# Side chains at the interface of a minibinder and an amidase

The starting design was a 64-residue minibinder that rested two helices and a C-terminal loop against its target, a nicotinamidase-related amidase from Streptomycetaceae. All structures and binding outcomes described here were computed rather than measured.

Target sequence: MTVPPVPPLQSTVLVVIDVQAGFLRESSLHVVAPIAELLDAWQRAGGASVVATFENPPGSQYEMITGWVRLRTSEEQALAAELVPLAARADLRVVKSTSSLLKVPGMLETFRAHGWRHAVICGIDTDSCVYDTAVDFFQNSIAPWLVVDACASSGGEEFHTAALLLAKRNLAARLLVTTEDVHRMLTEGAPQ

Starting binder sequence: SLEGLTPEEADDVLDKRHRAVLDALSANRMSPDPSPARAAELLAELAETQRQLDELNPGDGYPR

Co-folded model of the target and the binder:
């Protein structure tokens, strides 16, 4: 059974997570073009969008607990070039030092103020920032729609697959959609 | 060349090279006439640059 089209555009926001040079490798590079195409089509249809980027300041929980010190330089933090003009058109551009977007102070209130009851989510990593954000949306009654062929893990395909398996169990299989599903919604009209 | 560089200096050089390769891949993809041969060369350079970065930074590359 195909997953139904994404919900009404007016109450749905497209969220692009951490498509940055420091997360782009062989296992994740393939999502850049589909994300750019989707974000462009979404914006042309009048949809609201959020582009999030990650930074890892000295003293972060990543450094202090795990020893991870990447994503500190402008080279690492640079948004994929295809997305730069599209991010300029987004409703929000958010820099975060947290895995989940909703851990940014005031972000949940901002989402509620915009009336966004659904979030279409794409980006990197399926098993980290994407997953954590989706769970936080769910926990706050914002429906998290994962665009599975526009999500990837810089850790490798097995982590991406594992994240999707957990999303099916902890959220719902119907919330896992493809770029084709979202494009069809935008071109054929979705149920209101 | 990476010879004679401290680990920090080598990391900086490789990060800049990695970024430049990604930018070149984007430019080729967005070109009116994308070159498959150019893409293949850039993908090979990307893979080598990432291998070198992984050697300098074992056990990282992913947020938790």
């Amino acid at each position: 059974m195909t997953v139904p089209p994404v919900p009404p555009l007016q109450s749905t926001v497209l969220v692009v997570i951490d498509v940055q040079a420091g997360f782009l490798r062989e296992s994740s590079l393939h999502v850049v073009a589909p994300i750019a195409e989707l974000l462009d089509a979404w914006q042309r249809a009048g949809g609201a969008s959020v582009v999030a980027t990650f930074e890892n300041p000295p003293g972060s929980q990543y450094e202090m607990i795990t020893g991870w010190v990447r994503l500190r330089t402008s080279e690492e933090q640079a948004l994929a070039a295809e997305l730069v003009p599209l991010a300029a058109r987004a409703d929000l551009r958010v820099v975060k030092s947290t895995s989940s977007l909703l851990k940014v102070p005031g972000m949940l209130e901002t989402f509620r103020a915009h009336g966004w009851r659904h979030a279409v989510i794409c980006g990197i990593d399926t098993d980290s920032c994407v997953y954590d954000t989706a769970v936080d949306f769910f926990q706050n009654s914002i429906a998290p729609w994962l665009v599975v062929d526009a999500c990837a893990s810089s850790g490798g395909e097995e982590f991406h697959t594992a994240a999707l398996l957990l999303a099916k169990r902890n959220l719902a299989a119907r919330l896992l959609v493809t770029t084709e599903d979202v494009h069809r919604m935008l071109t054929e009209g979705a149920p209101q | 060349s990476l010879e004679g560089l401290t680990p920090e200096e080598a990391d900086d050089v490789l990060d800049k090279r990695h970024r430049a390769v990604l930018d070149a891949l984007s430019a080729n993809r967005m070109s009116p006439d994308p070159s498959p041969a150019r893409a293949a060369e850039l993908l090979a350079e990307l893979a080598e640059t990432q291998r070198q970065l992984d050697e300098l930074n074992p056990g990282d590359g992913y947020p938790r």

Helix 1 supplied most of the interface. Its Asp11 and Asp15 formed salt bridges with target Arg70, while Lys16 and Arg19 lay against target Glu75. Binder His18 hydrogen-bonded to the backbone of target Leu24, and binder Leu22 sat against target Ala21 and Leu24. Farther along the helix, Ser26, Arg29 and Met30 gathered around target Glu82. On helix 2, Gln50 and Asp54 met target Arg25, and in the loop, Asp60 and Tyr62 reached target Trp68.

Each mutant was made from, and compared with, the best design up to that point, called the parent.

## The C-terminal loop and helix 1

Once N57D and P63F were made, the binder was predicted to grip the target far more loosely than the parent did. In the binder's loop, Asn57 had only grazed target Arg70, and Pro63 had brushed target Phe23, Trp68 and Asp125. The mutant could not be placed on the target with confidence, so its contacts offered no explanation, and neither mutation could be blamed alone.

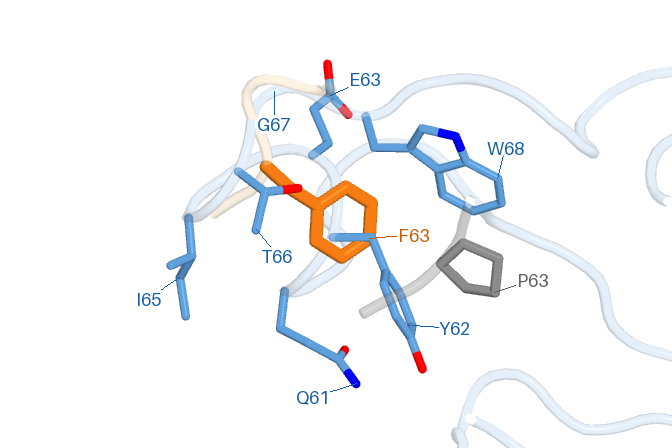
P63F, with the mutant laid onto the parent's pose near target Tyr62, Thr66 and Trp68; the old side chain is gray, the new one orange and the target's residues blue. Dashes in these pictures mark polar contacts in a single prediction; the text follows the consensus of the predictions, so the two can differ.

Relative to the parent, D23G seemed in the model to disfavor complex formation. Asp23 of helix 1 had made only glancing contact with target Ala81, and glycine made no lasting contact. Because glycine makes a backbone more flexible, the cost may have come from a less stable helix.

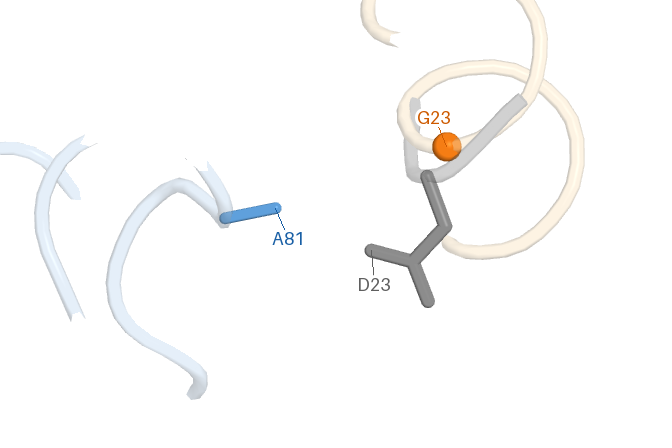
D23G beside target Ala81.

The mutant R19F was computed to be affinity-lowering. Binder Arg19 had lain against target Glu75 and Ala78, whereas phenylalanine met Ala21, Glu75 and Glu76. Contacts appeared elsewhere, but binder Lys16 lost its hold on target Glu75. This acidic patch probably suited a positive side chain better than an aromatic ring. The starting design remained the parent.

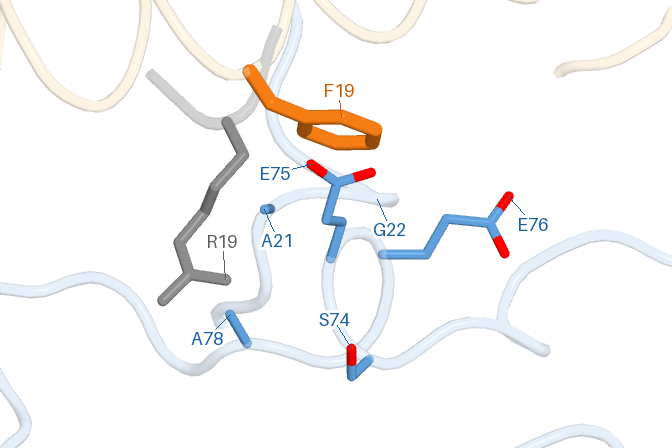
R19F among target Ala21, Glu75, Glu76 and Ala78.

## Helix 2 and the target's Arg25 loop

Against the parent, Q50E was predicted to make the design a better binder. Gln50 of helix 2 had rested on target Arg25. Glutamate kept that contact, extended it to target Glu26 and hydrogen-bonded to the Glu26 backbone. A carboxylate is a good acceptor for a backbone NH, and this bond, with positive Arg25 nearby, apparently outweighed repulsion from the Glu26 side chain. Q50E was carried forward.

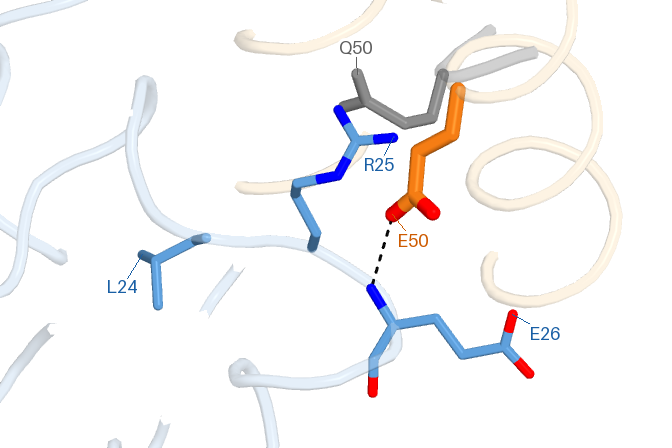
Q50E beside target Leu24, Arg25 and Glu26.

The modeled complex suggested that E50K loosened binding compared with the new parent. Lysine still lay against target Arg25, but traded the hydrogen bond to the Glu26 backbone for one to the backbone of target Gly22. Added contacts from binder Leu46 and Asp60 did not compensate. Placing a positive charge beside an arginine was a likely penalty, and Glu50 was retained.

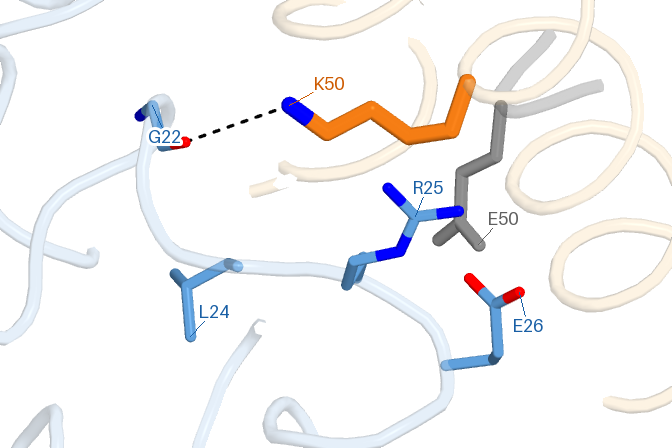
E50K near target Gly22, Arg25 and Glu26.

With L46N in place, the binder was expected to hold the target about as tightly as the parent did. Leucine and asparagine at this helix 2 position both merely skimmed target Glu26 and Leu29, although binder Leu22 gained contact with Leu29 in the mutant. The position seemed peripheral enough to accept a polar side chain, but the mutation was not kept.

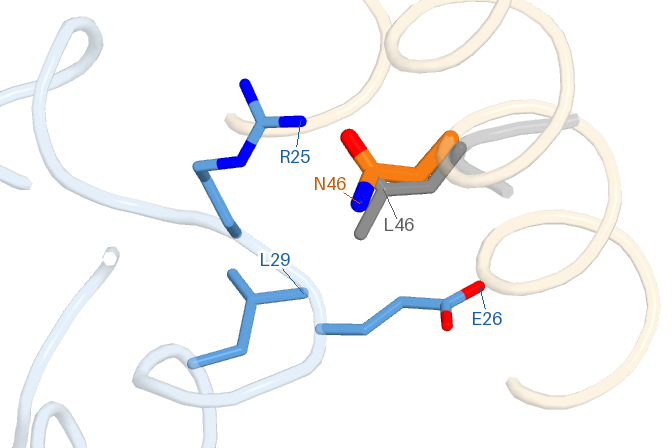
L46N near target Arg25, Glu26 and Leu29.

## Hydrogen bonds to the target's backbone

Relative to the parent, D60Q was predicted to favor complex formation. Asp60 in the binder's loop had formed a salt bridge with target Arg70. Glutamine gave this up but hydrogen-bonded to the backbone of target Gly67 and Val69, made a backbone hydrogen bond with Trp68, and settled against Trp68 and Arg70. An amide can both donate and accept hydrogen bonds, which, with the longer reach, probably suited this exposed backbone. The parent now carried Q50E and D60Q.

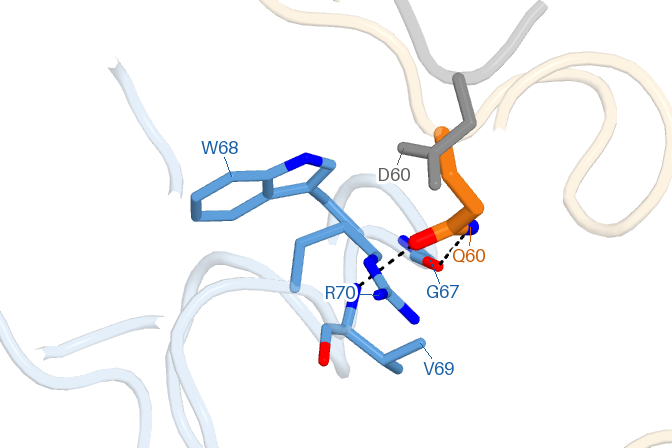
D60Q alongside target Gly67, Trp68, Val69 and Arg70.

The prediction classed H18I as strongly affinity-lowering. His18 of helix 1 had hydrogen-bonded to the backbone of target Leu24, while isoleucine only brushed target Ala21. A hydrocarbon side chain cannot make such a bond, and the size of the loss suggested that the histidine anchored the helix.

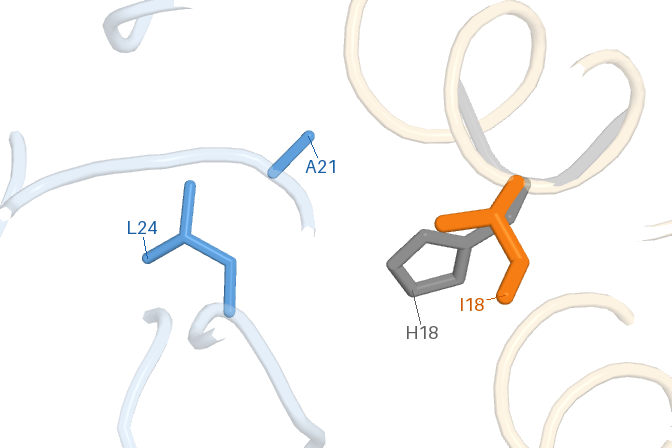
H18I near target Ala21 and Leu24.

Against the parent, E50G with P63N was predicted to leave a much poorer binder. In this parent, binder Glu50 formed a salt bridge with target Arg25 as well as its bond to the Glu26 backbone, whereas glycine scarcely reached Arg25. Binder Asn63 lost the proline's light contacts around target Gly155 and Phe159, and binder Gln60 came away from target Arg70. Lost bonds and a more flexible backbone could both have contributed, but the two mutations were not separated. The parent stayed unchanged.

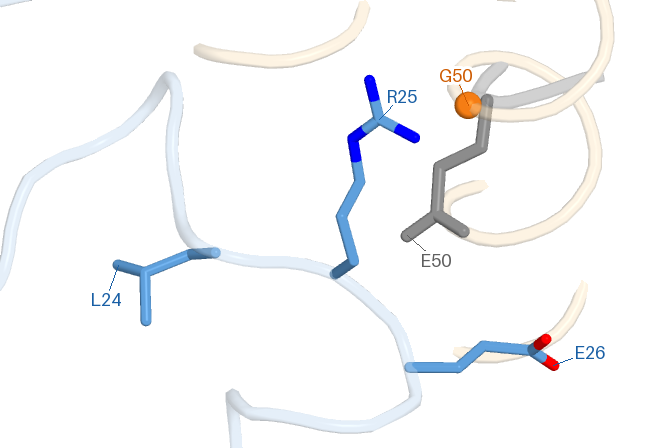
E50G beside target Leu24, Arg25 and Glu26.

## Around target Glu82 and Trp68

The modeled complex suggested that S26R greatly loosened binding. Ser26 of helix 1 had hydrogen-bonded to target Glu82. Arginine formed a salt bridge there and also lay against target Ala81, but binder Asp15, Arg19 and Met30 lost their packing against target Glu76, Ala78 and Glu82, respectively. The long side chain may have levered the helix out of position despite its complementary charge.

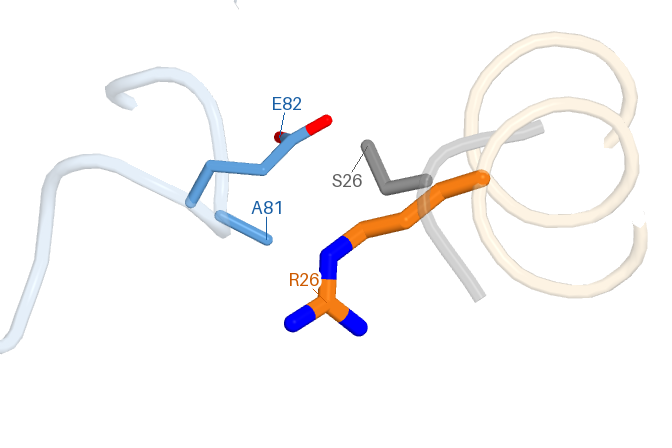
S26R beside target Ala81 and Glu82.

Once A47S and Q60F were made, the binder was expected to grip more loosely than the parent. Position 47 of helix 2 only grazed target Glu26 with either side chain. In the loop, Phe60 lost the glutamine's contacts from target Gly67 through Arg70 and made only faint contact with target Arg25. The missing hydrogen bonds were the likelier cause, although neither mutation was tested alone.

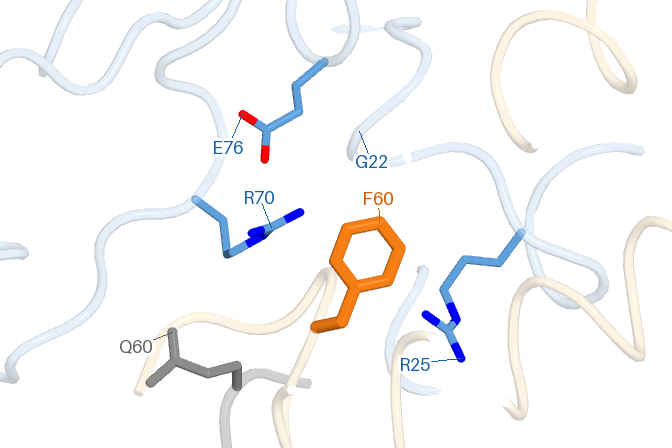
Q60F, with the parent laid onto the mutant's pose, near target Gly22, Arg25, Arg70 and Glu76.

Relative to the parent, M30F appeared in the model to strongly disfavor complex formation. Both side chains at this helix 1 position rested on target Glu82, and binder Arg29 even gained contact with target Ala33, so the contacts did not explain the result. A rigid ring may have fitted less readily than flexible methionine.

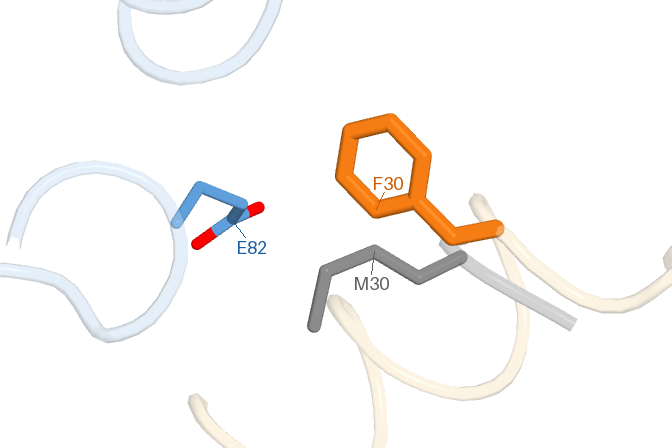
M30F beside target Glu82.

The double mutant Q60D and P63R was computed to be affinity-lowering. Binder Arg63 came to lie against target Trp68, but Asp60 only brushed that residue and lost the glutamine's hydrogen bonds. This agreed with the earlier preference for glutamine at position 60, though the arginine's own effect remained unknown. The parent still carried only Q50E and D60Q.

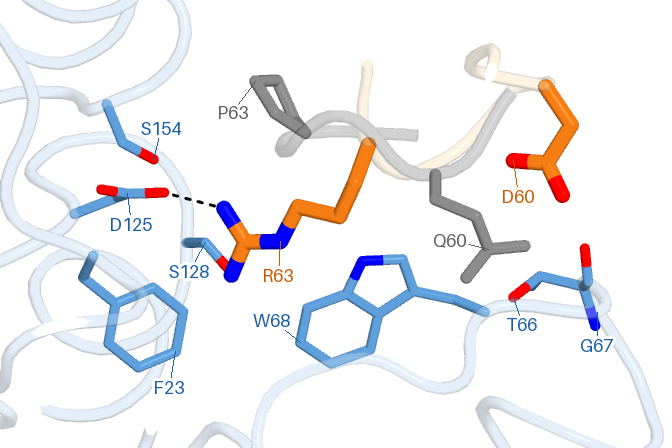
Q60D and P63R near target Phe23, Gly67, Trp68 and Asp125.

## Facing target Arg25 and Arg70

Against the parent, E50H was predicted to give a poorer binder. Histidine stayed against target Arg25 and hydrogen-bonded to the backbone of target Leu24, but lost the Arg25 salt bridge and the bond to the Glu26 backbone. As with lysine, a different backbone partner apparently did not replace what glutamate had supplied.

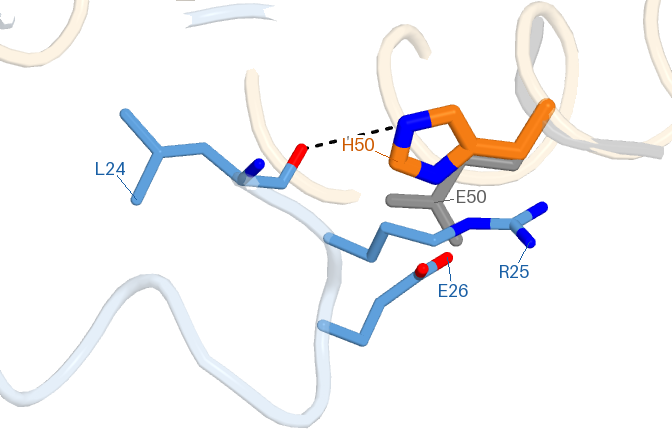
E50H beside target Leu24, Arg25 and Glu26.

The modeled complex suggested that D11T with E50Q tightened binding compared with the parent. Thr11 of helix 1 hardly reached target Arg70, where aspartate had formed a salt bridge. Binder Gln50 kept only its packing against target Arg25, and binder Asp54 also lost its salt bridge to that arginine. In exchange, binder Leu46 settled against Arg25, binder Gly61 made a backbone hydrogen bond with it, and binder Tyr62 met target Phe159.

Glutamine alone had earlier ranked below glutamate at position 50, so the gain might have come from D11T, from the combination, or from the changed setting with Gln60 present. No mutant distinguished these possibilities, and both mutations were kept.

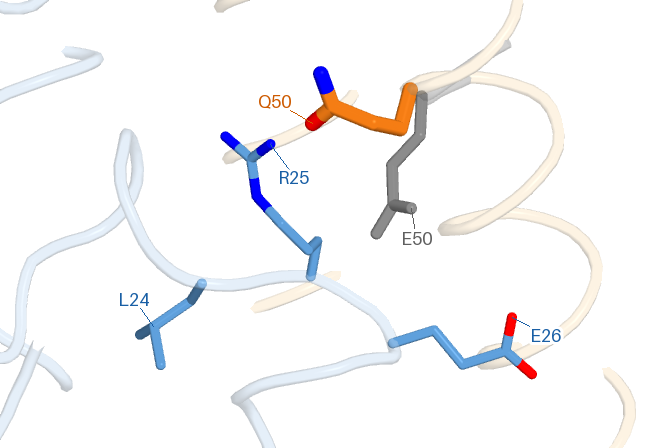
E50Q beside target Leu24, Arg25 and Glu26.

## The interface as a whole

The best design overall had this sequence: SLEGLTPEEATDVLDKRHRAVLDALSANRMSPDPSPARAAELLAELAETQRQLDELNPGQGYPR

It differed from the start only by D11T and D60Q, since position 50 had returned to glutamine. It was predicted to bind far better than the starting design, and its interface was modeled with confidence.

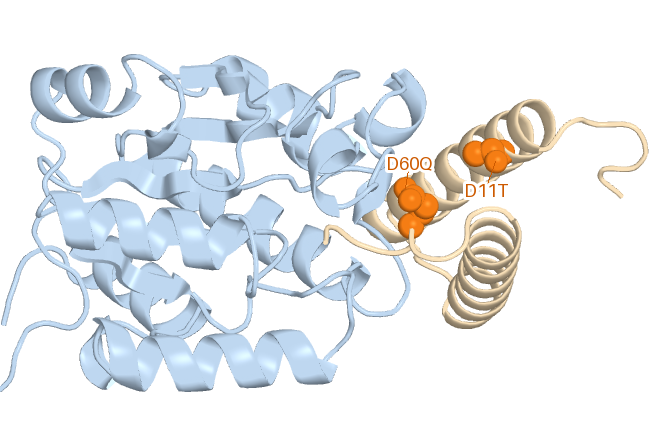
The whole final complex, with the target pale blue, the binder pale orange and the side chains introduced by D11T and D60Q as orange spheres.

The predictions favored a binder that hydrogen-bonded to the target's loop backbones, with histidine at position 18 facing target Ala21 and Leu24, and glutamine at position 60 facing target Gly67 through Val69. Along helix 1, they favored positive Arg19 beside target Glu75, and small, polar Ser26 with flexible Met30 at target Glu82. Binder Asp15, Lys16, Leu22, Arg29 and Tyr62 also held contacts but were never varied. At binder position 50, glutamate led the single substitutions, while glutamine served in the best design together with Thr11. Position 46 tolerated asparagine.

The predictions disfavored arginine at binder position 26, phenylalanine at 19 or 30, isoleucine at 18, glycine at 23, and lysine or histidine at 50. Every mutant that replaced Pro63 also ranked lower, though always with a second mutation, so keeping the proline was the cautious choice. Salt bridges alone were a poor guide to predicted affinity, which seemed to depend more on side chains that fitted the available space and paired with the target's backbone.